Researcher: The target is a methylamine utilization protein from a Candidatus Rokubacteria bacterium, possibly a single domain of it: MTERIARLAALVPFGLLGLLQPAAAQDCKTTHEVEITFQGARGFKPRELHVRVGDCVRWVNETHIEHSAVAVDRSFHTGTLMPGSANVIKFDTPGDVPYTCGPHPPMVGKIVVEP

The starting binder is an antibody Fv: VH: EVQLVQSGAEVKKPGASVKVSCKASGYNFLHYGLYWVRQAPGQGLEWIGEIAPIEGKTNFNEKFKSRATLTVDTSTSTAYLELSSLRSEDTAVYYCARANGPGYWGQGTLVTVSS VL: DIQMTQSPSSLSASVGDRVTITCKASQNIGSFLAWFQQKPGKAPKGLIRSASSLLSGVPSRFSGSGSGTDFTLTISSLQPEDFATYYCQQGLATPLTFGQGTKVEIK

This is the structural model for those sequences.
């Protein structure tokens, strides 16, 4: 399989790389993940994610091209996710939040925010 | 906690411009859309337009498009509405709010336009 | 532009009554519908998102229903603090639009 470019020689302590979070993510009750991947179904995985008010979602771009997650109602926007990068959005308002990928509008997902 | 704090009341003459600020705190400003709404005395709510802070992209009610400017300063987490060529009909309370996050409104800014 | 029409424009009711306010969209907006309460001199307060999802801290006597073009806000047992004007708002298409409001008066 493709050898990880993770640069085993870099050997940056994993704990240090993962500890810096955006200020908004520091208030998350639980953080869920959505992968952006070409493996299996091309797109957001899972496509529909149920979270509770106060939870966060971390979108991780596992592909080699740019993606984003942008609410159809424009309530949230991850910004451009460069290959291998991620951003975290907190969901503090109940309701269904359909979203798309900005560069790739046919890629769709939905966050269901429960009380 | 999420807060949107607006600038104070303004008194303007017809033909002038006004710039209302909306300072956000308690969340990651870049990732959530903001919109502006006004309410004339004794009247309903009127949507002016919206801005996505991460891209600076705006959408406007056509009624205001020629006179309204929406901007953000991401370094201060502050959104601005500028309305030019003021008329007495522009007398209203102006609100900022998170787009389609109905629980998050600024306190309102009264703008009075009188000769 | 999507027009939002509320009915009635005003109503009077007694404490304990069931109150129903309707909102019609001029075209299909799915479930992209929010309800707001506004008391005199105050900013609007969100009640419901996505047609039926109650916001945190909103009393359970409030409920929303509908999809497409026809939506309803219901107050199952009106309380004195529910005297206010209520607005619906579609969140699907720009320009975002509000209903004209429904004033609820307590007898």
């Amino acid at each position: 399989m493709t050898e990880r470019i993770a640069r085993l020689a870099a050997l940056v302590p994993f704990g240090l790389l993962g500890l810096l979070q955006p200020a908004a993510a520091q208030d998350c009750k639980t953080t869920h993940e959505v992968e952006i991947t070409f493996q299996g179904a091309r797109g957001f995985k899972p496509r529909e994610l149920h979270v509770r008010v106060g939870d966060c979602v971390r979108w991780v771009n596992e592909t080699h091209i740019e993606h984003s997650a942008v609410a159809v109602d424009r309530s949230f926007h991850t910004g451009t996710l460069m290959p291998g990068s991620a951003n975290v959005i907190k969901f503090d308002t109940p309701g269904d939040v359909p979203y798309t990928c900005g560069p790739h509008p046919p890629m769709v997902g939905k966050i269901v925010v429960e009380p | 906690e999420v807060q949107l704090v607006q600038s104070g009341a303004e008194v303007k003459k017809p033909g002038a411009s006004v710039k209302v600020s909306c300072k956000a705190s308690g969340y990651n400003f870049l990732h959530y859309g903001l919109y502006w709404v006004r309410q004339a005395p004794g009247q309903g709510l009127e949507w002016i337009g919206e801005i996505a802070p991460i891209e600076g992209k705006t959408n406007f009610n056509e009624k205001f498009k020629s006179r309204a400017t929406l901007t953000v300063d991401t370094s201060t987490s502050t959104a601005y509405l500028e309305l030019s060529s003021l008329r007495s009909e522009d007398t209203a309370v102006y609100y900022c709010a998170r787009a389609n996050g109905p629980g998050y409104w600024g306190q309102g800014t009264l703008v009075t336009v009188s000769s | 532009d999507i027009q939002m029409t509320q009915s009635p424009s005003s109503l009077s009711a007694s404490v304990g009554d069931r109150v129903t306010i309707t909102c019609k969209a001029s075209q299909n907006i799915g479930s992209f519908l929010a309800w707001f309460q506004q008391k005199p001199g105050k900013a609007p307060k969100g009640l419901i998102r996505s047609a039926s999802s109650l916001l945190s801290g909103v009393p359970s006597r409030f409920s929303g229903s509908g999809s497409g073009t026809d939506f309803t806000l219901t107050i199952s047992s009106l309380q004195p603090e529910d005297f206010a004007t209520y607005y619906c708002q579609q969140g699907l298409a720009t320009p975002l639009t509000f209903g004209q409001g429904t004033k609820v008066e307590i007898k």

Where does it sit?

Modeller: Mainly on the target loops V72 to G79 and D92 to G95, and on strand residues including I89, K90, D96 and P98. Every structure and effect on binding here is computed, not measured. H: and L: mark the binder's heavy and light chains, target residues have no prefix, and numbering is sequential along each chain. Each step makes one replacement in the parent, the best design so far.

Researcher: What does L:G91Q do in CDR-L3?

Modeller: Predicted affinity falls sharply. The glycine only grazes D73 and R74, and the glutamine variant cannot be placed reliably on the target, so the contacts leave the loss unexplained. Glycine stays.

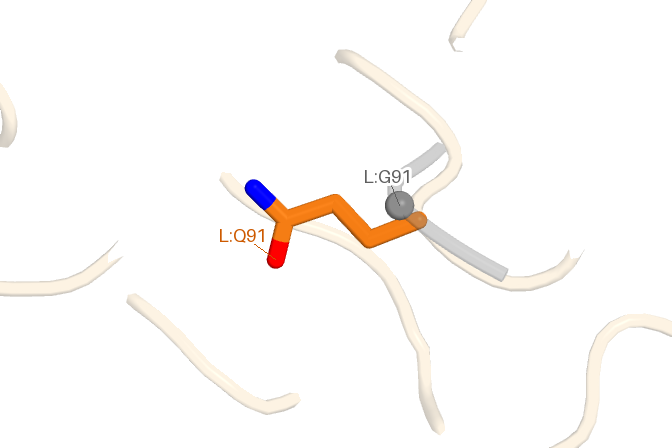
L:G91Q overlaid on the parent's pose, old side chain gray and new orange, with no target residue (blue in other close-ups) near enough to be drawn. Dashes in these pictures mark polar contacts in a single prediction; the description keeps to bonds found in a majority of the models.

Researcher: And L:L96T, in the same loop?

Modeller: Predicted affinity rises, and this variant becomes the parent. Leucine and threonine both just brush R74, so no new contact accounts for the gain. A smaller, more polar side chain may be a better neighbour for that charged group.

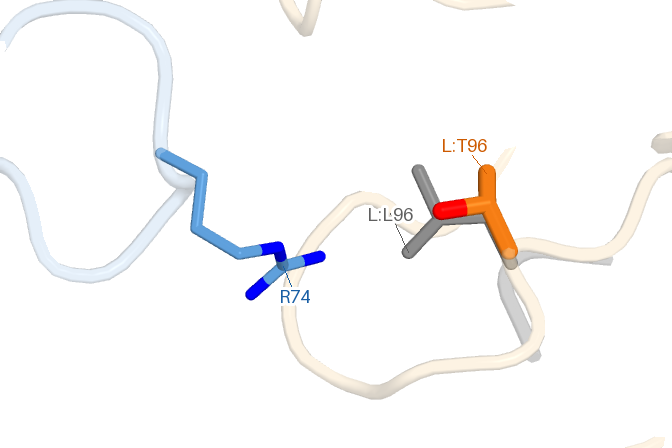
L:L96T beside target R74.

Researcher: What about H:E55N in CDR-H2?

Modeller: It is predicted to be very damaging, so glutamate remains. H:E55 lies against H77 and hydrogen-bonds to it, while the variant has no dependable pose. Asparagine is shorter and neutral, and may be unable to make that bond.

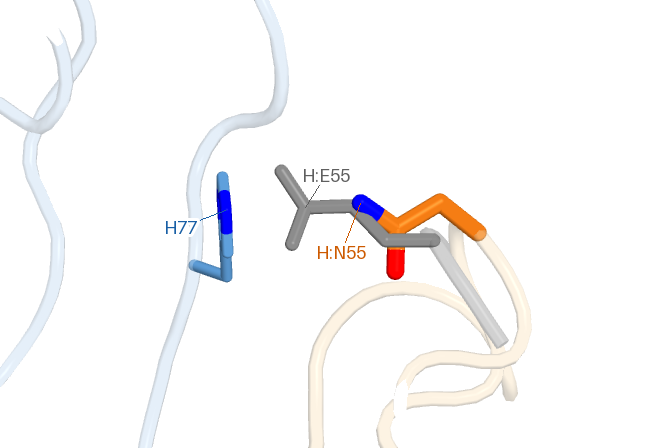
H:E55N overlaid on the parent's pose, with target H77.

Researcher: How does H:I54K fare next door?

Modeller: Predicted affinity decreases steeply, and the parent stands. Isoleucine rests against H77 and G79, whereas with lysine the binding mode becomes uncertain. A histidine ring and a glycine's backbone probably suit a branched hydrophobic group better than a flexible, charged one.

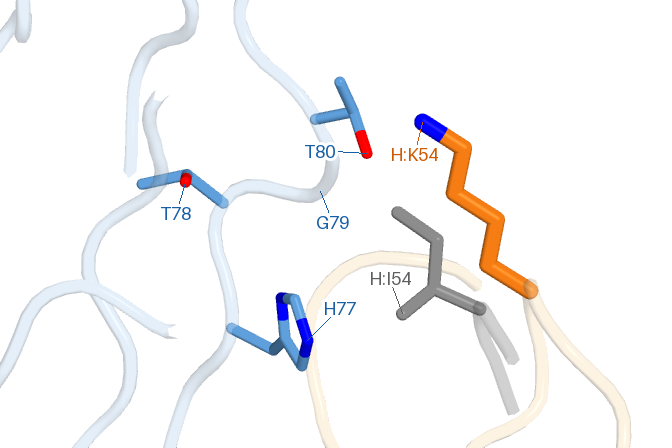
H:I54K overlaid on the parent's pose, with target H77, T78, G79 and T80.

Researcher: What happens with L:L92R in CDR-L3?

Modeller: It is predicted to destabilize the complex severely and is dropped. L:L92 hydrogen-bonds to R74 through its backbone, which arginine could do in principle, yet the variant finds no convincing placement. Repulsion between the new positive charge and R74 is a plausible cause.

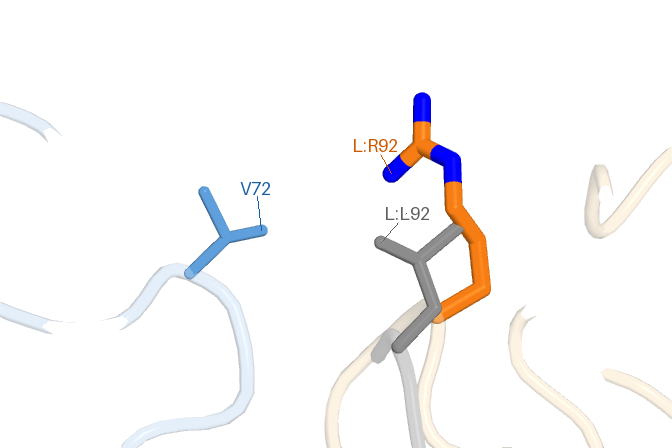
L:L92R overlaid on the parent's pose, with target V72.

Researcher: And L:S53K in CDR-L2?

Modeller: Predicted affinity falls a long way, so serine is kept. It sits against P94, and the lysine variant gives no trustworthy structure to compare. This close approach may leave little room for a long, charged side chain.

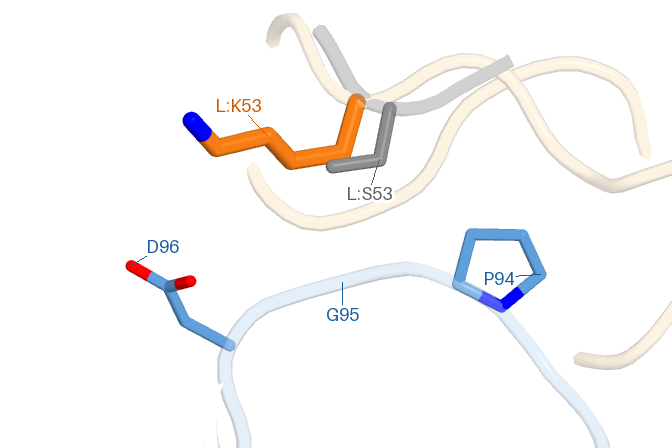
L:S53K overlaid on the parent's pose, with target P94, G95 and D96.

Researcher: What does L:S56E do, further along that loop?

Modeller: This step is predicted to be highly damaging and is not retained. Either residue makes only glancing contact with V53, but the binder shifts on the target. An added negative charge in the vicinity of D92 might be responsible, though the contacts do not establish that.

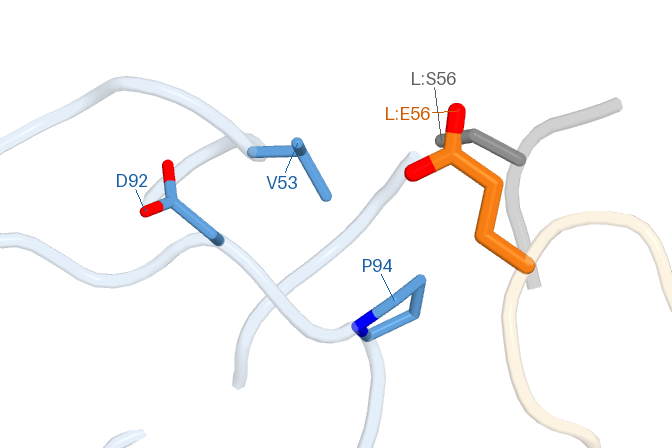
L:S56E with target V53, D92 and P94.

Researcher: What about H:H31N in CDR-H1?

Modeller: Predicted affinity increases, and asparagine joins L:T96 in the parent. Like histidine, it hydrogen-bonds to the backbone of H77 through both main chain and side chain, and leans on I89. The packing against T78 goes. Perhaps the compact amide makes the same bonds with less crowding.

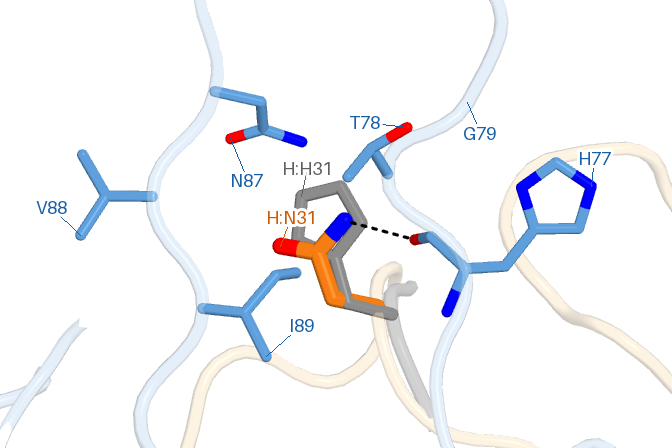
H:H31N with target H77 to G79 and N87 to I89.

Researcher: How does H:E50M fare in CDR-H2?

Modeller: It is predicted to destabilize the complex greatly, and glutamate stays. H:E50 lies along R74 and forms a salt bridge with it, while the variant's position is unresolved. Methionine offers similar length without the charge, which suggests that the charge pairing is what matters.

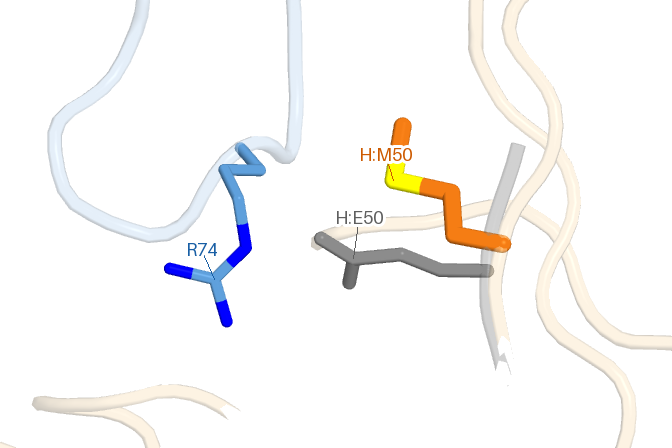
H:E50M overlaid on the parent's pose, with target R74.

Researcher: And H:L30A in CDR-H1?

Modeller: Predicted affinity is about the same, so the parent is unchanged. Leucine only skims H77, and alanine makes no lasting contact with the target. The larger side chain seems to contribute little.

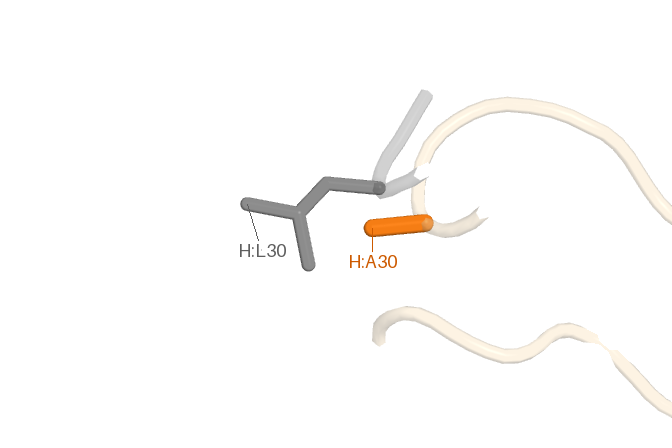
H:L30A, with no target residue near enough to be drawn.

Researcher: What does H:Y27F do in that loop?

Modeller: It is predicted to be tolerated, without a gain, and tyrosine remains. A faint contact with A25 disappears, and elsewhere H:E55 stops packing against H77. The tyrosine hydroxyl appears dispensable.

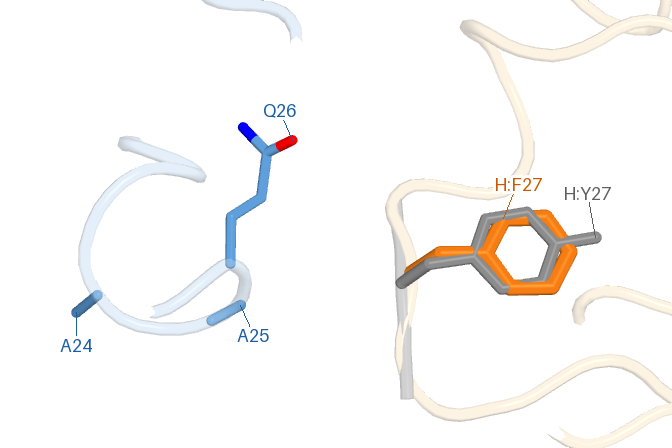
H:Y27F with target A24, A25 and Q26.

Researcher: What about H:G33R, also in CDR-H1?

Modeller: Predicted affinity decreases drastically, so glycine is retained. It makes a backbone-to-backbone hydrogen bond with S75, and no reliable pose emerges with arginine. With the main chains so close, a large side chain probably cannot fit, and this one also brings positive charge near R74.

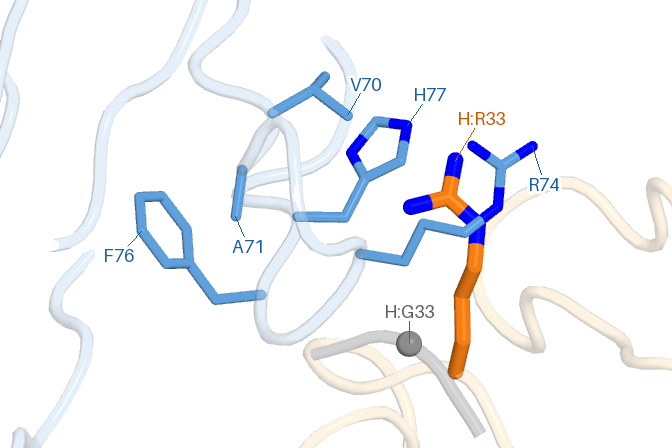
H:G33R with target V70, A71, R74, F76 and H77.

Researcher: And H:A52M in CDR-H2?

Modeller: This replacement is predicted to stabilize the complex and is carried forward. Alanine has no consistent contact with the target, whereas methionine reaches R74, F76 and H77. Its flexible, nonpolar chain likely fills space left empty beside the rings and the arginine's aliphatic stem.

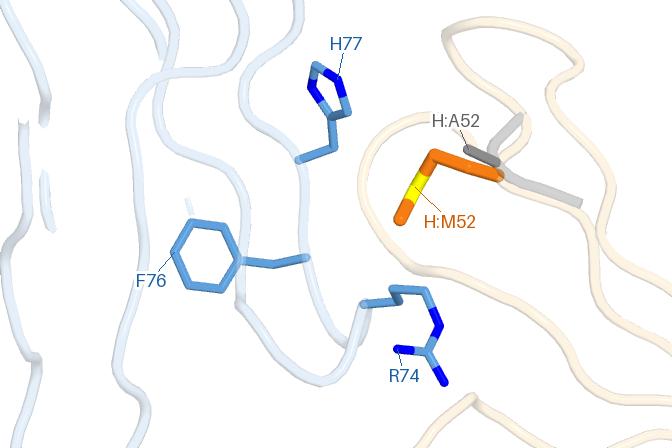
H:A52M with target R74, F76 and H77.

Researcher: What happens with H:M52F at the same position?

Modeller: Predicted affinity falls, and methionine stays. Phenylalanine still meets R74 and H77 but loses F76, and a new hydrogen bond from L:T96 to R74 does not make up the difference. A rigid ring may follow this surface less well than a flexible chain.

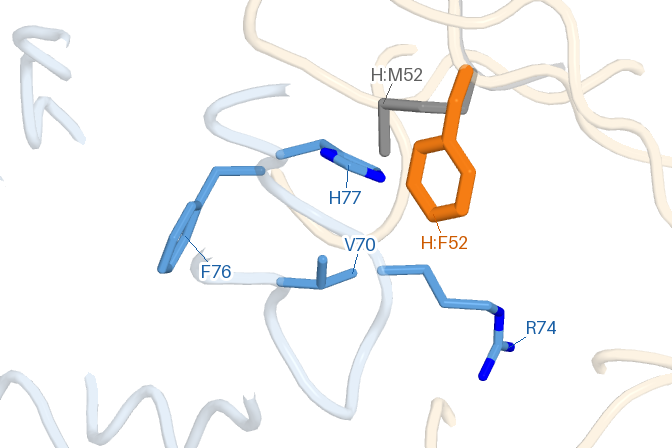
H:M52F with target V70, R74, F76 and H77.

Researcher: Back in CDR-L3, how does L:G91W fare?

Modeller: It is predicted to be tolerated, about level with the parent, which keeps its glycine. Where glycine hardly meets the target, tryptophan presses against D73 and hydrogen-bonds to R74 through its backbone. H:G33 gains a backbone bond with R74, L:R49 gains a bond to the backbone of P94, and H:N100 switches from the backbone of D73 to its side chain. However, L:R49 loses its salt bridge with D73, and H:M52 loses contact with F76. These changes may cancel out. Since tryptophan is accommodated, size alone cannot explain the glutamine result.

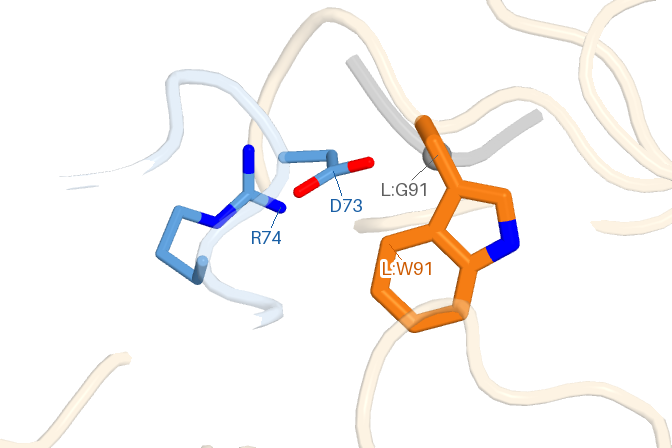
L:G91W with target D73 and R74.

Researcher: What does the framework replacement L:R49L do?

Modeller: It is predicted to be severely damaging and is discarded. Arginine forms a salt bridge with D73, hydrogen-bonds to S75 and the backbone of T93, and rests against T93. Leucine keeps only the packing. The guanidinium group thus appears important for tying the two target loops to the binder.

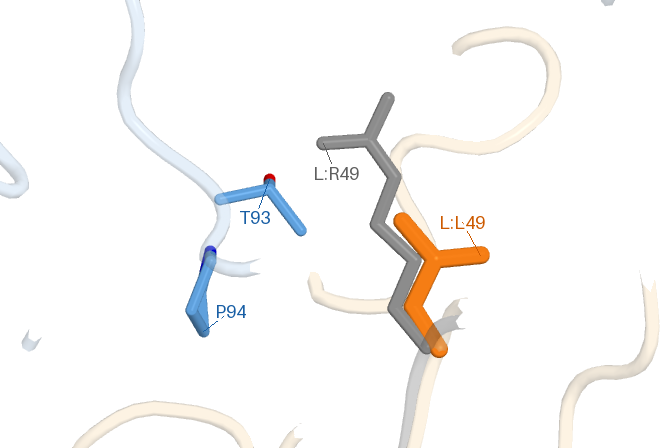
L:R49L with target T93 and P94, the parent overlaid on the variant's pose.

Researcher: And H:Y32E in CDR-H1?

Modeller: Predicted affinity decreases, so tyrosine is kept. Its ring covers I89, and it hydrogen-bonds to the backbone of K90. Glutamate lies against S75 instead. H:G33 gains a backbone bond with R74, but H:M52 parts from F76, and H:N100 loses its bond and packing with D73. A carboxylate is probably a poor substitute for a ring beside hydrophobic I89.

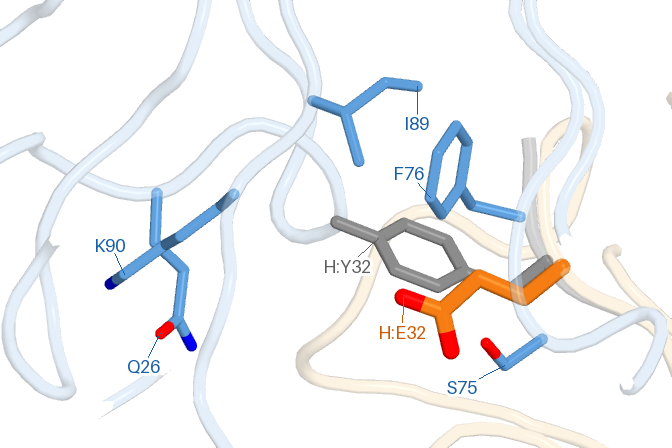
H:Y32E with target Q26, S75, F76, I89 and K90.

Researcher: What about H:N28D in the same loop?

Modeller: Predicted affinity holds roughly steady, and asparagine remains. It sits against Q26, while aspartate hydrogen-bonds to Q26 and touches R7. Such peripheral polar contacts may bring little because water competes for them.

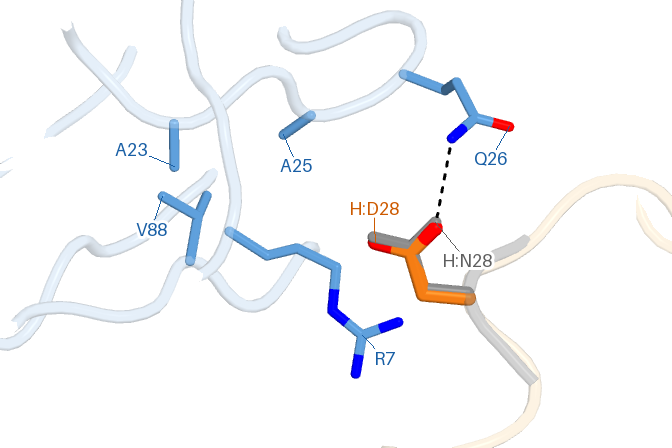
H:N28D with target R7, A23, A25, Q26 and V88.

Researcher: Which design comes out best overall?

Modeller: The one carrying L:L96T, H:H31N and H:A52M. Its predicted affinity is far above that of the start, and its interface is modelled with confidence: VH: EVQLVQSGAEVKKPGASVKVSCKASGYNFLNYGLYWVRQAPGQGLEWIGEIMPIEGKTNFNEKFKSRATLTVDTSTSTAYLELSSLRSEDTAVYYCARANGPGYWGQGTLVTVSS VL: DIQMTQSPSSLSASVGDRVTITCKASQNIGSFLAWFQQKPGKAPKGLIRSASSLLSGVPSRFSGSGSGTDFTLTISSLQPEDFATYYCQQGLATPTTFGQGTKVEIK

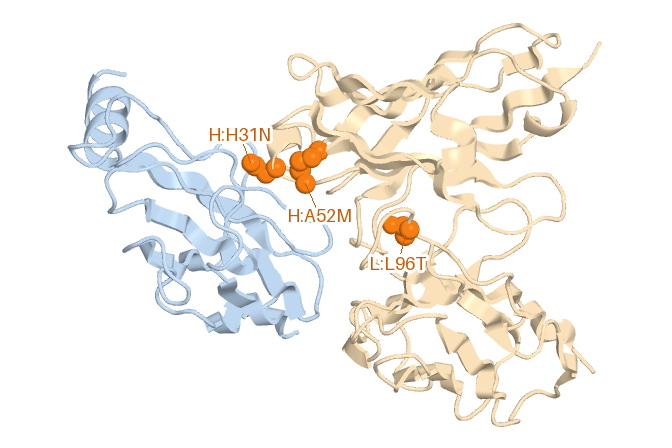
The whole final complex, target pale blue and binder pale orange, with side chains that differ from the start as orange spheres.

Researcher: So what does this target want from a binder?

Modeller: The predictions favor complementary charges at D73 and R74, supplied by arginine at L:49 and glutamate at H:50. Around H77 they favor flexible, nonpolar methionine at H:52, hydrophobic isoleucine at H:54, hydrogen-bonding glutamate at H:55 and compact asparagine at H:31. Tyrosine at H:32 suits I89 and K90. Small residues are preferred at H:33, L:53, L:56 and L:96, though only one alternative is compared at each. H:R98 pairs with D92 and L:F32 covers V72, D73 and P98, but their importance is untested.

The predictions argue against stripping the charge from L:49, H:50 or H:55, placing long positive side chains at H:33, H:54, L:53 or L:92, and putting glutamate at H:32 or L:56. They also disfavor phenylalanine over methionine at H:52, and glutamine at L:91. The peripheral replacements at H:27, H:28 and H:30 make little predicted difference, while the gains come from refining the fit along R74 to H77.